A binder for this site must cover hydrocarbon and aromatic side chains while also accommodating the charged groups and exposed backbone that lie among them. The target is an HTH merR-type domain-containing protein from Alphaproteobacteria, and the binder is a nanobody of 126 residues. All structures and binding effects here are computed, and none has been tested by experiment.

Target sequence: MKIGAVAEALGMPSSTIRYYERVGLIEPIGRVAGRREFDEQSILTLRFLKLAQSAGFALSEIRQLLNIGFGEERQNNDWLVFLQNKRIAVKAQMEDLRHMDEMLKKFEGCNCATLSECMSGSSVK

Starting nanobody: QVQLQESGGGLVQAGGSLRLSCAASGGTDSIWMMAWFRQAPGKAREFAAGILASNGKTDYEDSVKGRFTISRDNAKNTMYLQMNSLKPEDTAVYYCAALDPSNTNLDDFEGAFAYWGKGTQVTVSS

Modelled complex:
Amino acid sequence: MKIGAVAEALGMPSSTIRYYERVGLIEPIGRVAGRREFDEQSILTLRFLKLAQSAGFALSEIRQLLNIGFGEERQNNDWLVFLQNKRIAVKAQMEDLRHMDEMLKKFEGCNCATLSECMSGSSVK
Amino acid sequence: QVQLQESGGGLVQAGGSLRLSCAASGGTDSIWMMAWFRQAPGKAREFAAGILASNGKTDYEDSVKGRFTISRDNAKNTMYLQMNSLKPEDTAVYYCAALDPSNTNLDDFEGAFAYWGKGTQVTVSS
């Protein structure tokens, strides 16, 4: 699958795919007619990278997950601690997003001029 | 805190060669990637060449591929850029940069480089 088609299918700019290639997170399987080609494994990795980017993961954390999550290599107890810590961080983000959704719902019903008015609950209901 | 210092810039005739050096110091054990960027007069800074710390894999911008060779001496914490067959369009300030593995900027490649040298001028006369 060519880089332009991958970018469209994943909703990811080609420049971001190029970035991931340059830093060694993905590798095309080769070139066809001078253009980069990506296999199903690379596309799966890119889907993971999109999620990891949205969750604010660092490059080092992504490397740890790629070395184990798709290669099915067992690690020592440090891998499990890493996963547990990342799950805790991800769950905290989910809770923050849940709170934001509740606030946006209040804003839909708010006839307020400013954020401060909406947050205080002083606006017309 | 990683510190980077470039050297080896100068004036050279078209077709000539230069070798740039970038000495890295201070906390270099966790560098993910080192790279050379360049900025020609009146233009945006652009990637020229990079080398991964983990396996030494190199990448080059198309305009320099086959003419430039990036290398790294891990014992000296020094990166090199061998520039052959230089052209007037290679005239630029060349910057050494380093990417930190703690970086979370995954959609802006140049913006992911936290450490930069001051740059060294390369001028290629016709």

Numbering runs sequentially along each chain, not by an antibody scheme. Each step makes two swaps in the nanobody and is compared with the reference, the best design so far.

The predicted effect of M33W and L106V on binding is strongly unfavorable. No reliable pose emerges. In the reference, CDR1's Met33 only grazes the target, but CDR3's Leu106 rests against target Tyr20, Gln53 and Leu59. Valine may fall short of these, or tryptophan may crowd the interface.

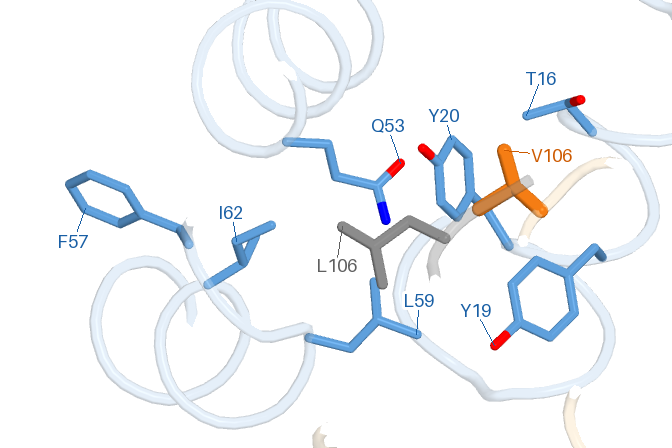
L106V near target Tyr20, Gln53 and Leu59, with the old side chain gray, the new one orange and target residues blue. Throughout, dashed lines are the polar contacts of just the one model drawn; a bond that most other predictions lack is treated as absent in the text.

Carrying D59S and N103F, the binder is predicted to bind worse than the reference. CDR2's Asp59 gives up a salt bridge with target Arg22, which serine scarcely reaches. In CDR3, Asn103 hydrogen-bonds to target Tyr19 and the Leu59 backbone, whereas phenylalanine makes neither bond. Either polar loss could be responsible.

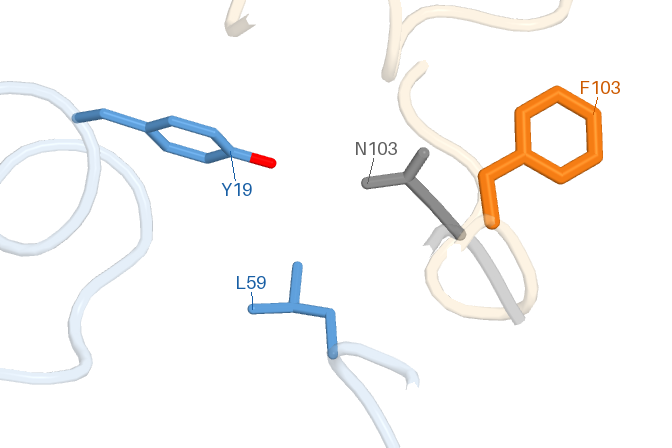
N103F near target Tyr19 and Leu59.

Against the reference, the T104S and F109E variant ranks far lower for predicted binding. Its placement is uncertain. CDR3's Thr104 normally lies on target Phe57 and Ala58, and Phe109 on target Tyr19, Arg22 and Val23. Removing a methyl group and trading a ring for a charge both plausibly weaken this packing.

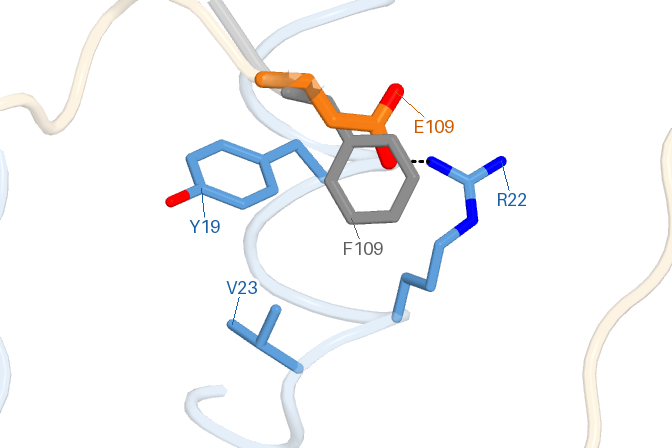
F109E near target Tyr19, Arg22 and Val23.

The modeled effect of S102M and N105W, both in CDR3, is severely unfavorable, and no dependable complex forms. Ser102 only brushes target Ala58, while Asn105 bonds through its backbone to target Tyr19. Larger side chains might disturb the loop, but the contacts do not settle the cause.

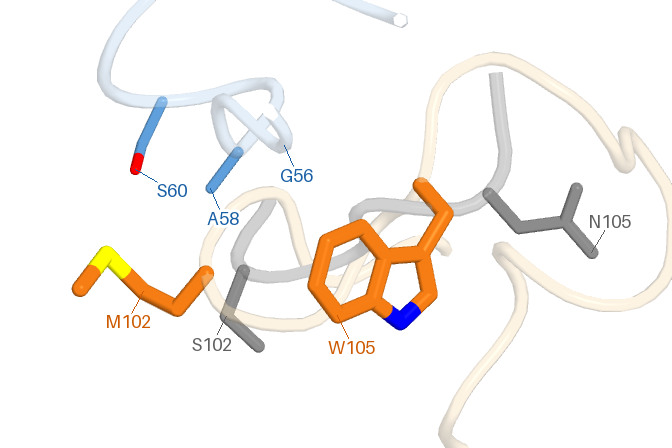
N105W and S102M near target Gly56, Ala58 and Ser60.

With P101S and T104Y, the binder is expected to bind about as well as the reference. Ser101 keeps proline's hydrogen bonds to target Leu59 and Ser60, understandably, since they use the binder's backbone. Tyr104 adds target Gly56 to threonine's contacts without evident benefit. Neither swap is kept.

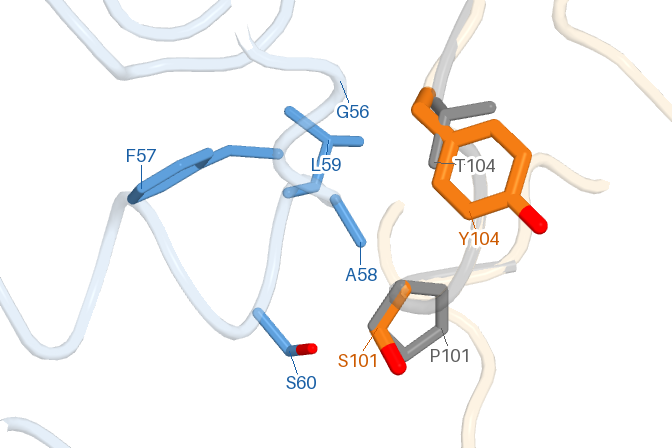
P101S and T104Y beside the target stretch from Gly56 to Ser60.

The L106F and F109N variant ranks far below the reference for predicted binding, with no trustworthy pose. Phenylalanine may be too bulky for leucine's place beside target Tyr20 and Leu59. Asparagine, small and polar, seems a poor substitute for the ring covering target Tyr19 and Val23.

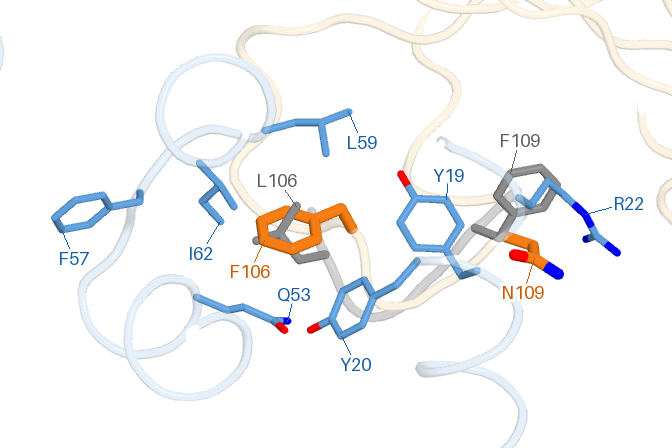
L106F and F109N near target Tyr19, Tyr20, Arg22 and Leu59.

The computed effect of W32E and K57R on binding is unfavorable. CDR1's Trp32 hydrogen-bonds to the backbone of target Val23 and lies against Val23, Leu25, Leu59 and Arg63. Glutamate retains the Leu59 contact and pairs with Arg63, but loses the rest. Since CDR2's Arg57 preserves lysine's salt bridge with target Glu27, the missing ring is the likelier cause.

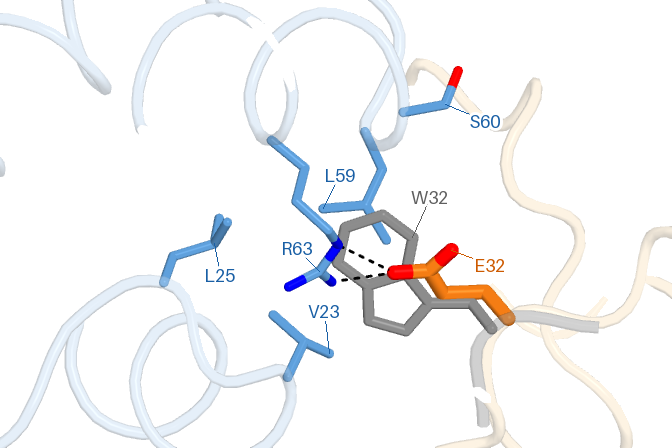
W32E near target Val23, Leu25, Leu59 and Arg63.

Carrying L52H and D107G, the binder is predicted to bind far worse, and its position is unresolved. Histidine puts a polar ring where CDR2's Leu52 meets target Val23. Glycine removes the side chain with which CDR3's Asp107 hydrogen-bonds to target Gln53, and may also loosen the loop.

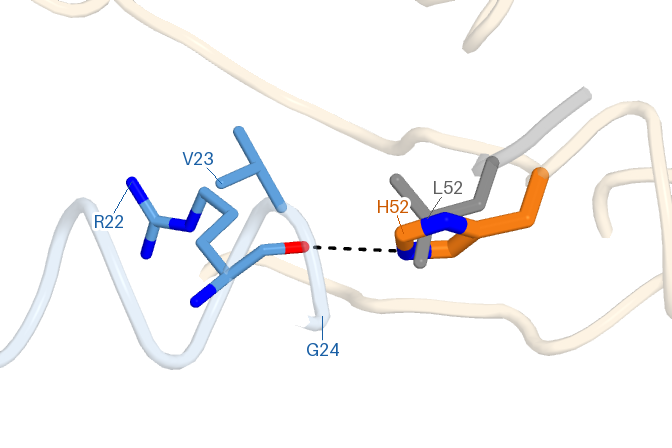
L52H near target Arg22, Val23 and Gly24.

Compared with the reference, the N105R and D108P variant ranks lower for predicted binding. It too lacks a reliable pose. Asp108 has little contact with the target, so proline may act by constraining CDR3, perhaps displacing the backbone bond from residue 105 to target Tyr19. Arginine's part is unknown.

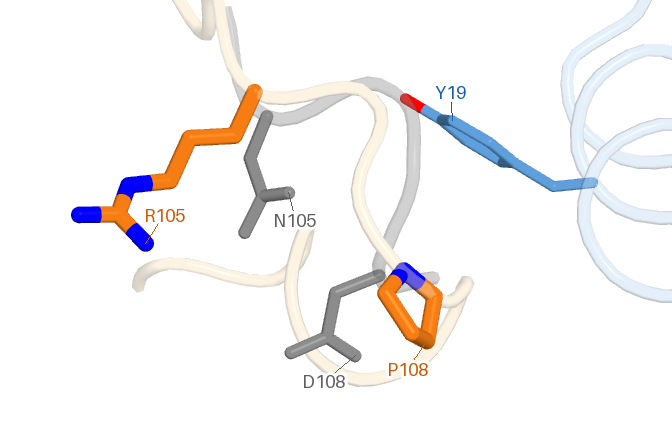
N105R and D108P near target Tyr19.

The predicted effect of K57Y and T104I on binding is unfavorable. Ile104 lies on target Phe57 and Ala58 just as threonine does. Tyr57, however, finds no lasting partner, which points to the lost salt bridge with target Glu27.

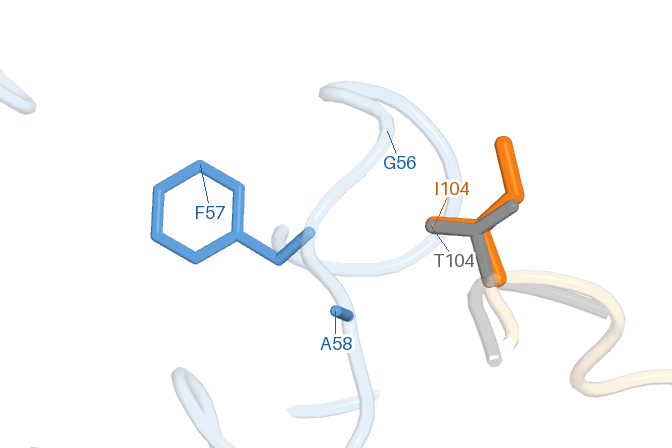
T104I near target Gly56, Phe57 and Ala58.

With W32Y and S54F, the binder is expected to bind better than the reference. Tyr32 loses target Leu25 but preserves tryptophan's other contacts, including the hydrogen bond to the Val23 backbone. In CDR2, Ser54 has no steady partner, whereas Phe54 settles against target Arg63 and Ile68. This added packing plausibly explains the gain, though neither swap is tested alone. Both enter the reference.

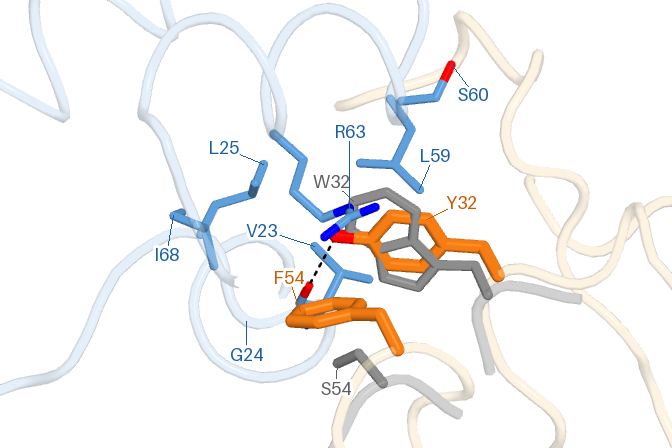
W32Y and S54F near target Val23, Leu59, Arg63 and Ile68.

Measured against this new reference, the L106W and D107M variant ranks far lower for predicted binding. Trp106 touches more of the target than leucine does, including Tyr19, Leu25 and Ile62, and hydrogen-bonds to Gln53 and the Phe57 backbone. Met107 trades aspartate's hydrogen bond with target Gln53 for packing. The contacts do not explain so large a drop, although strain around the big ring is possible.

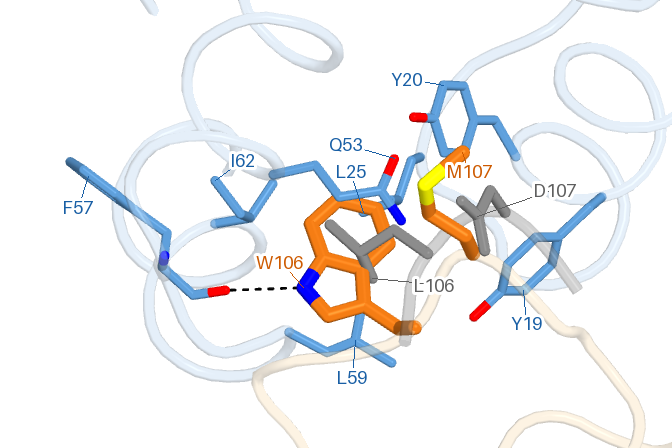
L106W and D107M near target Tyr19, Leu25, Gln53, Phe57 and Ile62.

The modeled effect of Y32N and D108S on binding is strongly unfavorable, leaving no credible pose. Asparagine cannot offer tyrosine's broad face to target Val23, Leu59 and Arg63. That seems the larger loss, although the peripheral Asp108 could help shape CDR3.

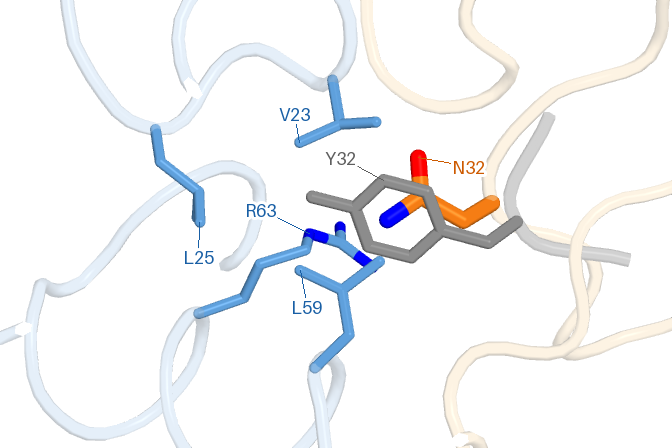
Y32N near target Val23, Leu59 and Arg63.

Carrying P101A and D107T, the binder is predicted to bind better than the reference. Ala101 maintains the backbone bonds to target Leu59 and Ser60, and Thr107 packs against target Gln53 in place of aspartate's hydrogen bond. Nearby, the binder's Thr104 picks up contact with target Phe57, and Leu106 gains packing and a backbone bond with target Tyr20. The loop appears to seat more closely, through either swap or both, and the pair is carried forward.

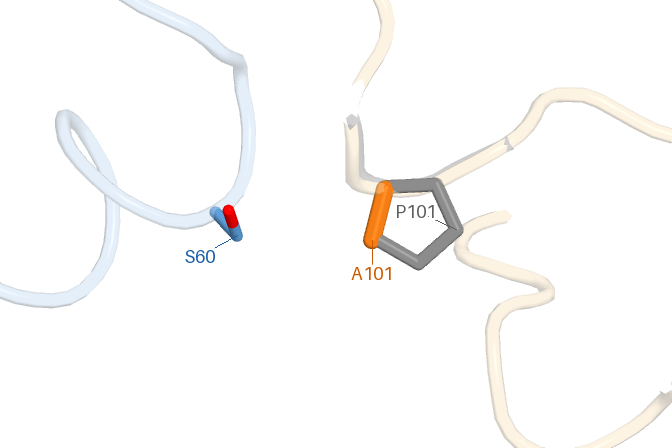
P101A near target Ser60.

The D59I and L99A variant ranks far below the updated reference for predicted binding. Ile59 touches target Arg22 but cannot balance its charge, and CDR3's Ala99 no longer reaches target Leu59 as leucine does. A salt bridge and a hydrophobic contact vanish together, so their costs cannot be separated.

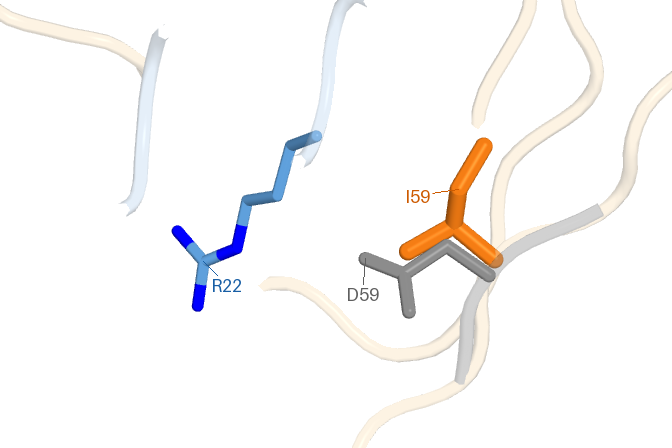
D59I near target Arg22.

The computed effect of F54S and A101P, which restore two starting residues, is unfavorable. Ser54 hydrogen-bonds to target Arg63, as Tyr32 now does, but phenylalanine's packing on target Arg63, Ile68 and Gly69 is gone. Pro101 keeps the backbone bonds, yet the binder's Thr104 loses target Phe57 and Leu106 loses target Leu59. The new polar contacts apparently do not repay the lost packing.

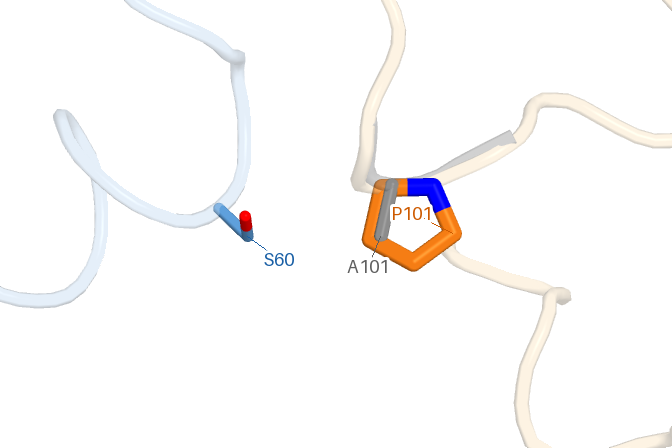
A101P near target Ser60.

With F54E and T104M, the binder is expected to bind worse than the reference. Glu54 forms a salt bridge with target Arg63 but abandons Ile68 and Gly69, and Met104 keeps target Gly56 and Ala58 while losing Phe57. Again, a polar partner for this arginine seems to offer less than a ring.

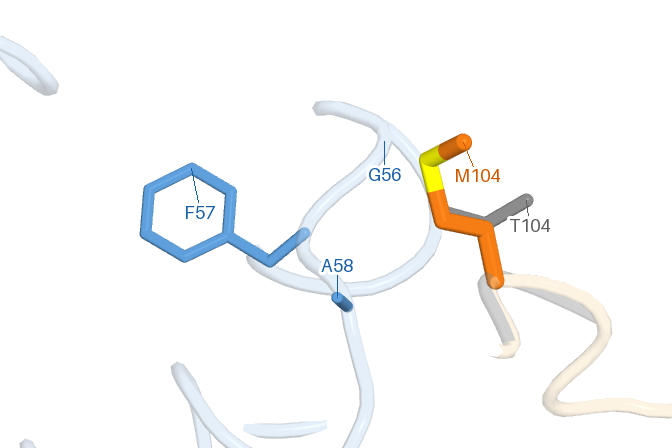
T104M near target Gly56, Phe57 and Ala58.

Against the reference, the Y32R and F109Y variant ranks far lower for predicted binding. No pose is dependable. Arg32 would bring a positive charge close to target Arg63, and Tyr109 would add a hydroxyl to the ring lying on target Tyr19, Arg22 and Val23. Either could be disruptive.

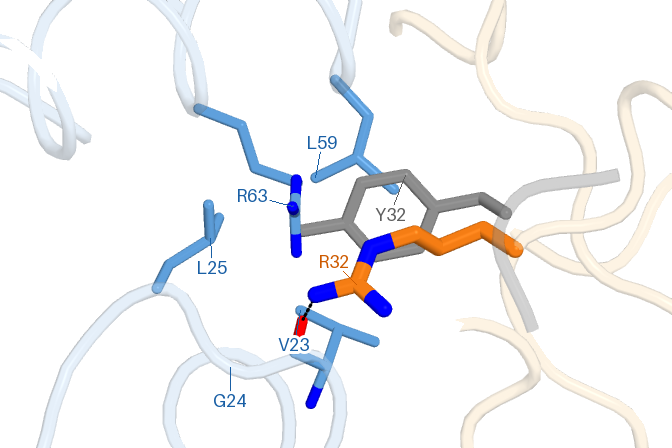
Y32R near target Val23, Leu59 and Arg63.

The best design overall carries W32Y, S54F, P101A and D107T. Its predicted binding is far better than the starting nanobody's, and its interface is modeled with moderate confidence.

Final nanobody: QVQLQESGGGLVQAGGSLRLSCAASGGTDSIYMMAWFRQAPGKAREFAAGILAFNGKTDYEDSVKGRFTISRDNAKNTMYLQMNSLKPEDTAVYYCAALDASNTNLTDFEGAFAYWGKGTQVTVSS

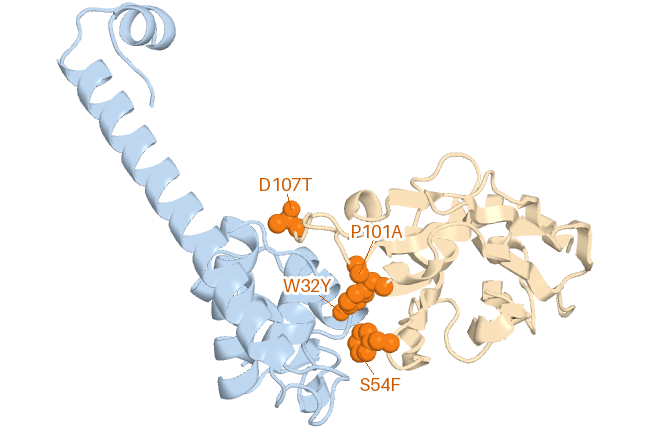
The whole final complex, with the target pale blue, the binder pale orange and side chains that differ from the start as orange spheres.

For this target, the predictions favor aromatic rings at three binder positions: tyrosine at 32 over target Val23, Leu59 and Arg63, phenylalanine at 54 against Arg63 and Ile68, and phenylalanine at 109 over Tyr19 and Val23. They favor leucines at 52, 99 and 106 for the neighboring hydrophobic surface, and charge pairs from binder Asp59 to target Arg22 and binder Lys57 to target Glu27.

In CDR3, they favor preserving the backbone bonds from residues 101, 103, 105 and 106, with alanine at 101, asparagine at 103 and 105, and threonine at 107. Position 104 appears more tolerant. Because every swap comes paired, these preferences remain inferences. The changes to avoid are small or charged replacements for the rings, resizing Leu106, adding bulk at 105, and removing the charges that meet target Arg22 and Glu27.